# Fitting a minibinder to a nematode DB domain

The starting design is an 81-residue minibinder that rests its first and third helices against a DB domain-containing protein of unknown function from Rhabditida. All structures and binding effects described here are computed, not measured.

Target sequence: MIFFILSALVFTSYAQNEIDFDNPGNCGTAGSNWKPCIERKIADQVFGSCCERFVPPECRGLCIYETNAIEARVVLMHTIQPSRCRLYKYLPAVVHCAAQTHDNTECCRANGIAQLGEQCLQMCQPQANPRRFWGVKSLRKDMVVCLAKWDQIMQCHQSGLRARKVPRPTA

Starting binder: DEDEDEDDEEEELEFIILIIKVFLKVDPKEAAKFNKGKKKKEKKRKKNGDGGSKEDYIIELMKILLKVLKKAKEEEKQEQQ

Structure prediction before any mutation:
Amino acid sequence: MIFFILSALVFTSYAQNEIDFDNPGNCGTAGSNWKPCIERKIADQVFGSCCERFVPPECRGLCIYETNAIEARVVLMHTIQPSRCRLYKYLPAVVHCAAQTHDNTECCRANGIAQLGEQCLQMCQPQANPRRFWGVKSLRKDMVVCLAKWDQIMQCHQSGLRARKVPRPTA
Amino acid sequence: DEDEDEDDEEEELEFIILIIKVFLKVDPKEAAKFNKGKKKKEKKRKKNGDGGSKEDYIIELMKILLKVLKKAKEEEKQEQQ
Repeated sequence: MIFFILSALVFTSYAQNEIDFDNPGNCGTAGSNWKPCIERKIADQVFGSCCERFVPPECRGLCIYETNAIEARVVLMHTIQPSRCRLYKYLPAVVHCAAQTHDNTECCRANGIAQLGEQCLQMCQPQANPRRFWGVKSLRKDMVVCLAKWDQIMQCHQSGLRARKVPRPTA
Repeated sequence: DEDEDEDDEEEELEFIILIIKVFLKVDPKEAAKFNKGKKKKEKKRKKNGDGGSKEDYIIELMKILLKVLKKAKEEEKQEQQ
């Protein structure tokens, strides 16, 4: 009855205020043109730490937010040869670490990733389990075209990173 | 259990070939130059090199792609000047 409506309003306001503290508006949004909130150096450390747990050593060269189109292709090629990473097996784990639990589909749509194929938006979404990618034991062949814009996918994932609420901003 | 997936060497090679084709297609300016001459070379090699290794073919394609990317990187550097 009436007390349900009041409870819903209070929870909604509380959740919005908490979200606003985590989203400064000057970065990581459409209005900021997806400017990263976290600088590349720190972002790469977070990405790499996740990859040490879930990605084999020969594939870890991919665990950087490379946003230059030419350099991204160089990194991908070096991971295949000479590092001999089995990309079809481990790329889902790399994407899991890149996303850091954030859904970056909005950024990827704005940057035209869906034009490569709607399935490519799956690379912009958080993976459910880094050790098991439900529905995919390995990367599907129809996802290969999405690597053409690996740099833009990484840019969107970097733009989705947020500072933690507790450990460092209070210092 | 996981050993059943280790017979995927043919799939891995097909996957790598597909990746190289995607990278060549995405850079149409440079890919058009190489694809034109490459089409003729691939047809000749297919007829003459029946005993060739698929791995050698992939390595050669990667060398070509690396040259294309190095050239694009040099052009980007000149534009920043």

The binder's helix 1 lays F15, L18, I19, V22 and F23 along a largely hydrophobic target surface that includes L76, I80, Y88, V144 and L147. Its helix 3 covers target M77 and reaches target N68 and E71 with polar side chains. Each candidate carries substitutions in the binder and is compared with the parent sequence, the best design up to that point.

## Along the two contact helices

What is the verdict on F15->Y/L66->I/K73->R? In the parent, F15 touches target L87, Y88, L139 and V144, L66 meets target M77, and K73 forms a salt bridge with target E71.

It is predicted to be beneficial and becomes the parent. Y15 gains a hydrogen bond to the target's L139 backbone, binder R73 keeps the salt bridge, and I66 has no lasting contact. Binder I20 now reaches target M77. Tyrosine's hydroxyl may help anchor the ring, but the substitutions share the credit.

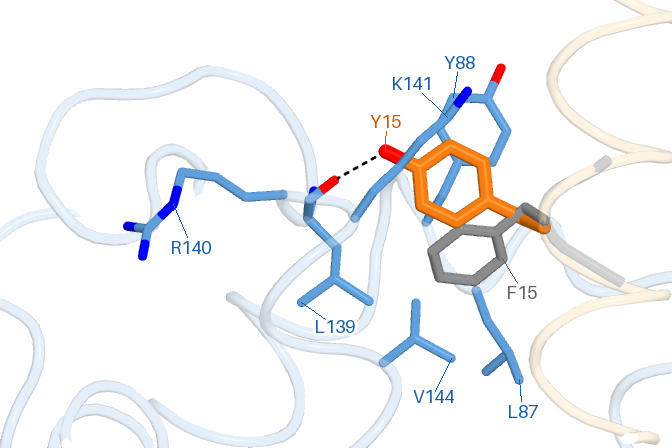
F15->Y, with the old side chain gray, the new one orange, and target residues including Y88, L139 and V144 blue. Throughout, dashed lines are the polar contacts of just the one model drawn; the text counts only contacts that most of the models share.

Would you expect I20->A, at a residue touching target M77, to loosen the binder's hold?

Yes, the predicted hold loosens, so the parent stays. A20 makes no stable contact, and binder V22 loses target V145. Alanine is probably too short to provide the same hydrophobic support.

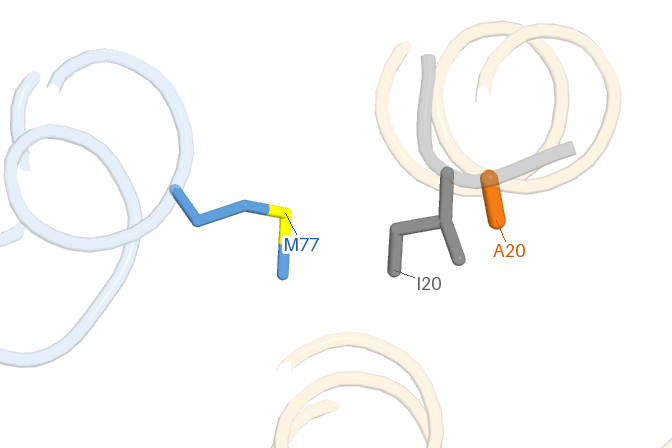
I20->A beside target M77.

Does E4->L, at a residue that only grazes target K137, reduce affinity?

No, predicted affinity seems steady, and the parent is kept. L4 finds no lasting partner, suggesting that this position lies outside the working interface.

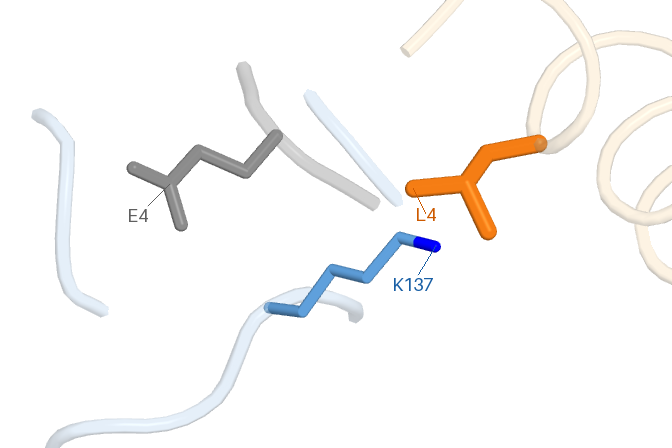
E4->L near target K137, with the old binder laid onto the new pose.

How does R73->K compare with the parent, whose arginine pairs with target E71?

It probably underperforms and is dropped. No reliable binding arrangement emerges. Lysine made this bridge in the starting design, so it can reach, but arginine's broad guanidinium group may hold the carboxylate more securely.

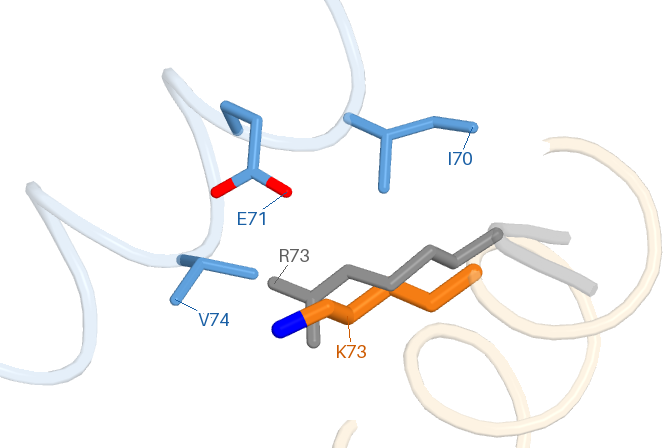
R73->K near target I70, E71 and V74.

## The center of the interface

What is the verdict on F23->E, which replaces a ring lying against target R73, L76, M77 and L147?

It is predicted to be highly beneficial and becomes the parent. E23 still touches target M77 and forms a salt bridge and a backbone hydrogen bond with target R73. Binder E30 also pairs with that arginine, while contacts around target M77 reshuffle. Matching the positive charge plausibly outweighs the lost hydrophobic contact.

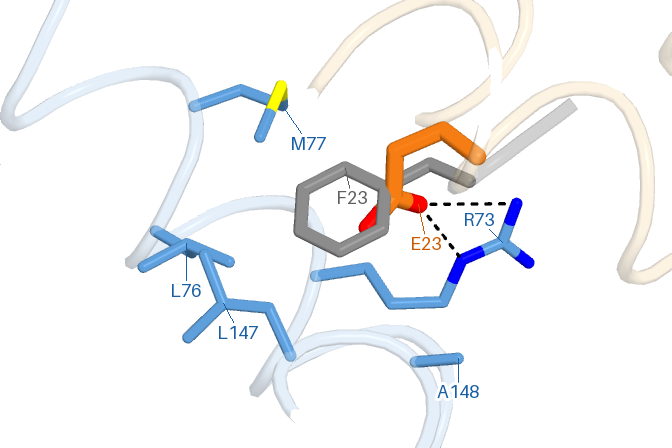
F23->E among target R73, L76, M77 and L147.

Would you expect D7->E/E23->F/M62->V/K70->L to loosen the hold? D7 has no regular partner, E23 engages target R73 and M77, M62 touches target M77 and I80, and K70 skims target V74 and H78.

No, the modelled hold tightens, and this candidate becomes the parent. F23 regains its former contacts, V62 keeps methionine's partners, L70 settles against target V74, and E7 stays free. Binder K63, L65 and L69 also gain contacts. A closer helix 3 fit may explain the gain, which does not show that phenylalanine itself beats glutamate.

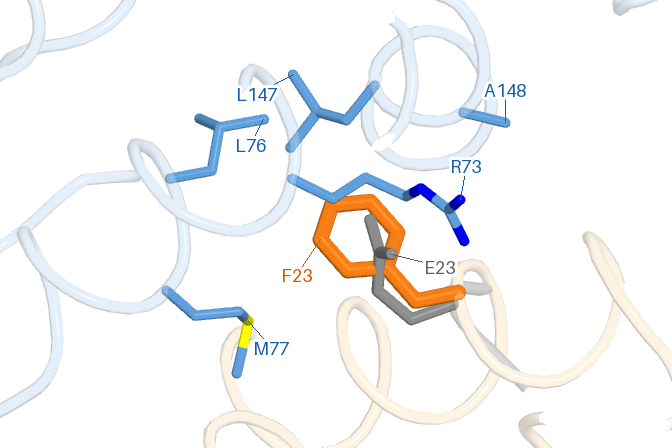
E23->F among target R73, L76, M77 and L147.

## The rim and nearby side chains

Does E12->D/E14->D/L69->V/E76->I reduce affinity? E12 touches target R86 and Y88, E14 pairs with target K141, L69 meets target R73 and V74, and E76 touches target I70 and hydrogen-bonds to target N68.

Yes, predicted affinity falls sharply, and the parent stays. The complex cannot be modelled with confidence. Shorter side chains may miss their partners, and isoleucine cannot make glutamate's hydrogen bond, but no single cause is isolated.

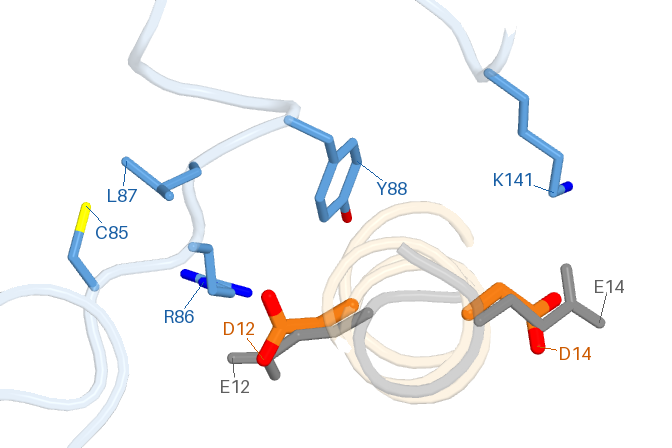
E12->D/E14->D near target R86, Y88 and K141.

How does E11->K compare with the parent, whose glutamate rests against target Y88?

It probably matches the parent and is not adopted. K11 keeps that contact and hydrogen-bonds to target S138, while binder Y15 adds a bond to the target's K141 backbone. Charge appears to matter little here.

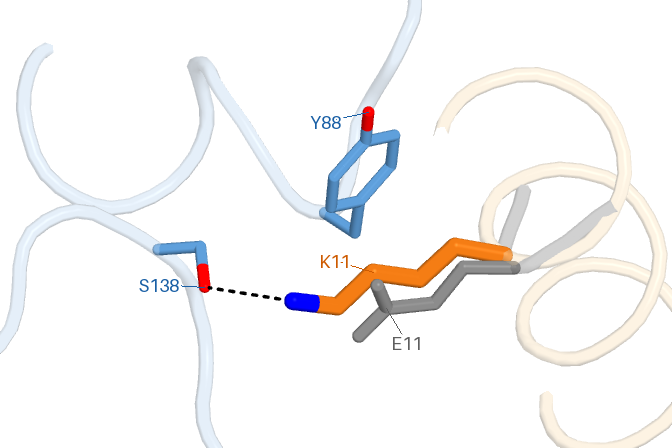
E11->K beside target Y88 and S138.

What is the verdict on E11->I/E30->V/L65->M? E11 touches target Y88, E30 pairs with target R73, and L65 meets target M77.

The prediction is neutral, leaving the parent in place. I11 and M65 keep the same partners, while V30 gives up the salt bridge. That bridge seems dispensable in this combination.

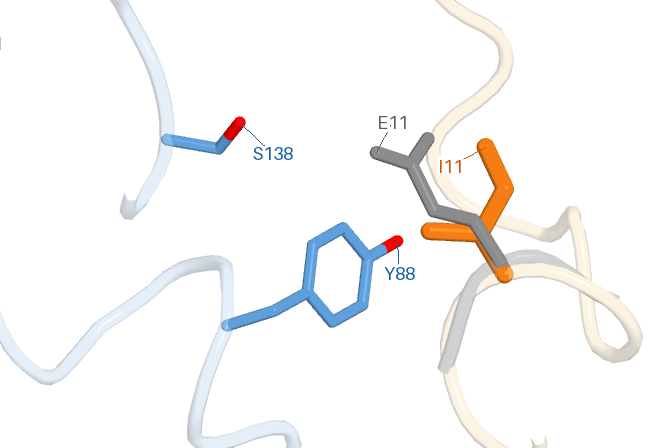
E11->I near target Y88 and S138.

Would you expect L70->K, at a leucine touching target V74, to loosen the hold?

No, the predicted hold is about the same, and the parent remains. K70 instead lies against target H78 and hydrogen-bonds to it, perhaps trading one modest interaction for another.

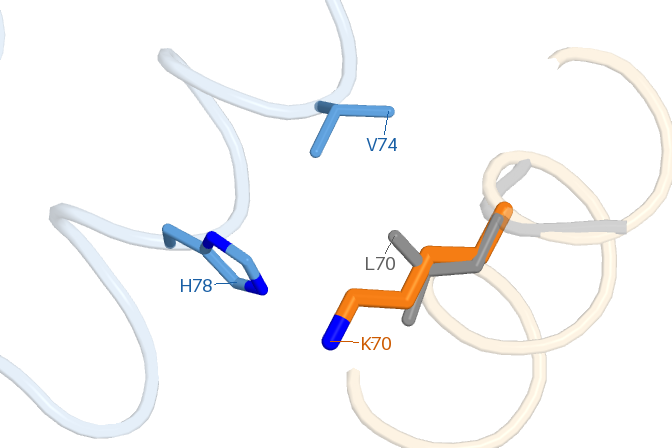
L70->K near target V74 and H78.

## The faces around target V144 and M77

Does E11->K/L18->Q/I66->V/L70->A reduce affinity? E11 touches target Y88, L18 meets target K141 and V144, I66 reaches target M77, H78 and Q81, and L70 covers target V74.

Yes, computed affinity drops steeply, with no dependable placement of the binder, and the candidate is discarded. E11->K was neutral alone, so suspicion falls on polar Q18 and the reduced bulk on helix 3.

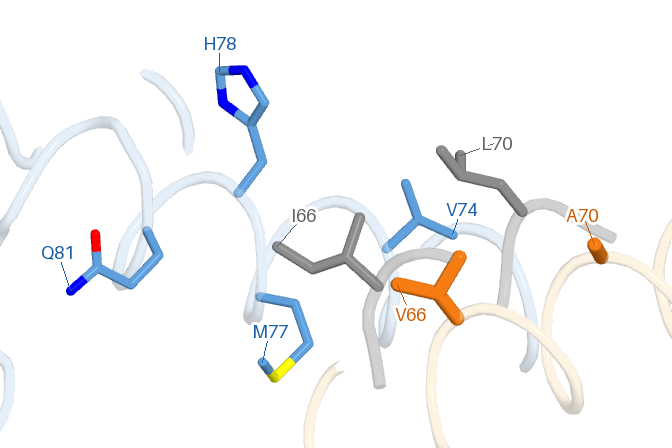
I66->V/L70->A facing target V74, M77, H78 and Q81.

How does L18->H compare with the parent, whose leucine lies against target K141 and V144?

It probably underperforms and is set aside. H18 retains only target V144, and the binder's E30 and K63 lose their contacts. Leucine likely suits the valine and the lysine's hydrocarbon stem better than a polar ring does.

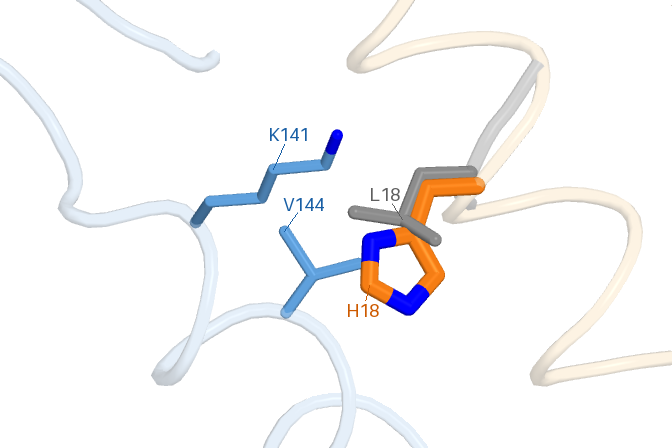
L18->H beside target K141 and V144.

What is the verdict on E14->D/L65->M/K77->R? E14 forms a salt bridge with target K141, L65 touches target M77, and K77 has no consistent partner.

It is predicted to be neutral, so the parent stands. D14 only brushes target K141, M65 keeps its contact, and R77 stays unengaged. The bridge appears optional, making E14->D an unlikely sole cause of the earlier steep decline.

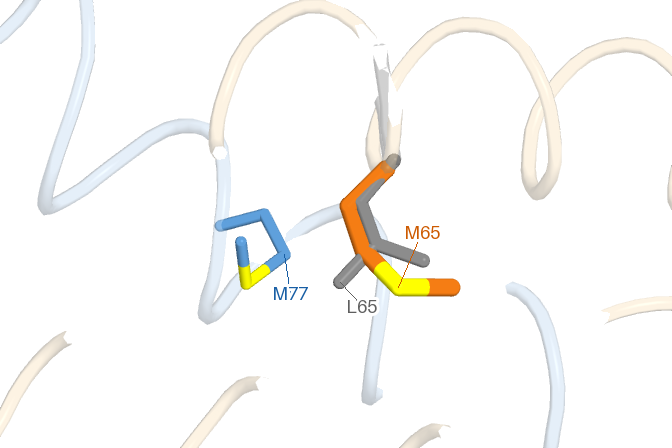
L65->M against target M77.

## The ends of the binding site

Would you expect R73->W to loosen the hold, given that the binder's arginine lies against target E71 and pairs with its charge?

Yes, the predicted hold loosens greatly, and the parent is retained. No trustworthy complex emerges. Tryptophan cannot form the salt bridge and may fit poorly. With lysine also worse, arginine's charge and shape both seem to matter.

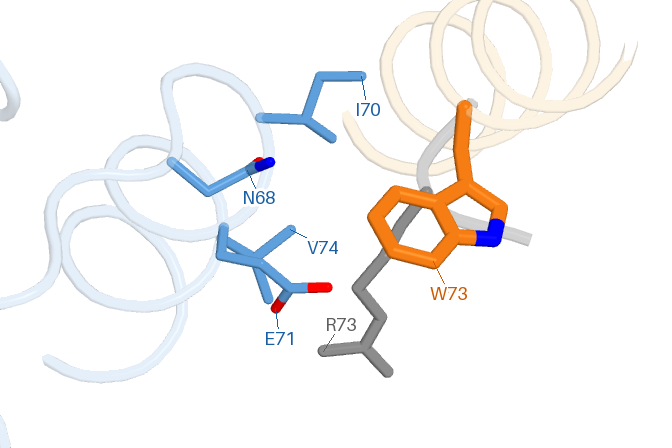
R73->W near target N68, I70, E71 and V74.

Does Y15->L/L65->K/L70->M/E76->K reduce affinity? Y15 touches target Y88, L139, K141 and V144 and bonds to the L139 backbone. L65 meets target M77, L70 meets target V74, and E76 engages target N68 and I70.

Yes, predicted affinity decreases greatly, and the candidate is dropped. Its position on the target is uncertain. Losing the tyrosine, placing a charge against methionine, or reversing the charge at binder position 76 could each contribute.

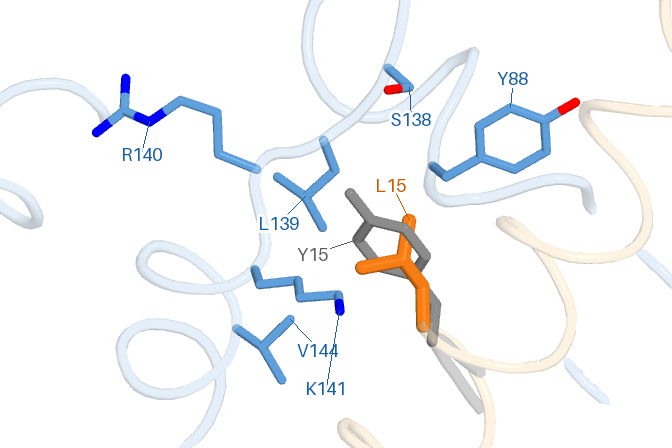
Y15->L among target Y88, L139, K141 and V144.

How does E11->M/K63->Y/L70->A/R73->K compare with the parent? These binder residues touch target Y88, Q81, V74 and E71, respectively.

It probably underperforms by a wide margin and is not kept. No binding mode is convincing. R73->K was unfavorable alone and likely contributes, while the other substitutions may deepen the loss.

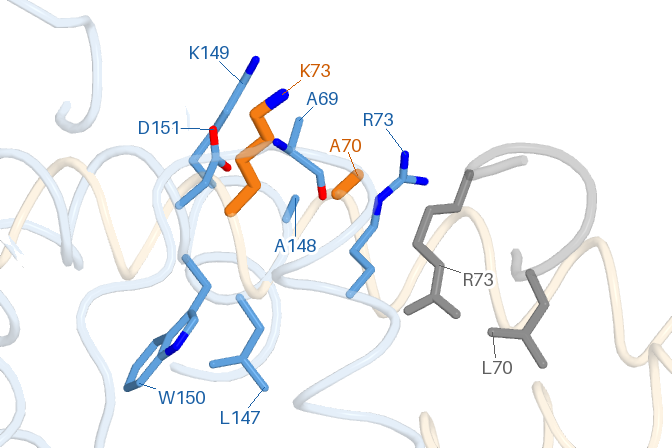
R73->K/L70->A with the variant laid onto the earlier design's pose, and target residues including A69, R73, L147 and W150 drawn.

## What the target favors

The best design carries D7->E/F15->Y/M62->V/L66->I/K70->L/K73->R. It is predicted to bind far better than the start, with a confidently modelled interface.

Final binder: DEDEDEEDEEEELEYIILIIKVFLKVDPKEAAKFNKGKKKKEKKRKKNGDGGSKEDYIIELVKILIKVLLKAREEEKQEQQ

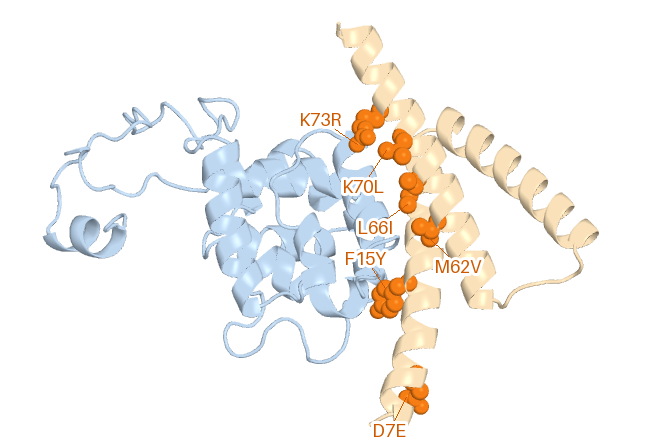
The final complex, with the target pale blue, the binder pale orange, and side chains that differ from the start as orange spheres.

The predictions favor a hydrophobic helix 1 face, with leucine at binder position 18 against target V144 and isoleucine rather than alanine at 20. Tyrosine at 15 appears to suit the site between target Y88 and L139, though it is never tested alone. Binder position 23 can take glutamate to pair with target R73, or phenylalanine to reach target L76 and L147.

On helix 3, they favor hydrophobic side chains at 62, 65, 66 and 69 over target M77 and V74, and arginine at 73 facing target E71. Binder positions 4 and 11 are permissive, 70 accepts leucine or lysine, and the salt bridges from 14 and 30 seem optional. The predictions argue against replacing the binder's R73, making position 18 polar, or shrinking or recharging several interface side chains at once.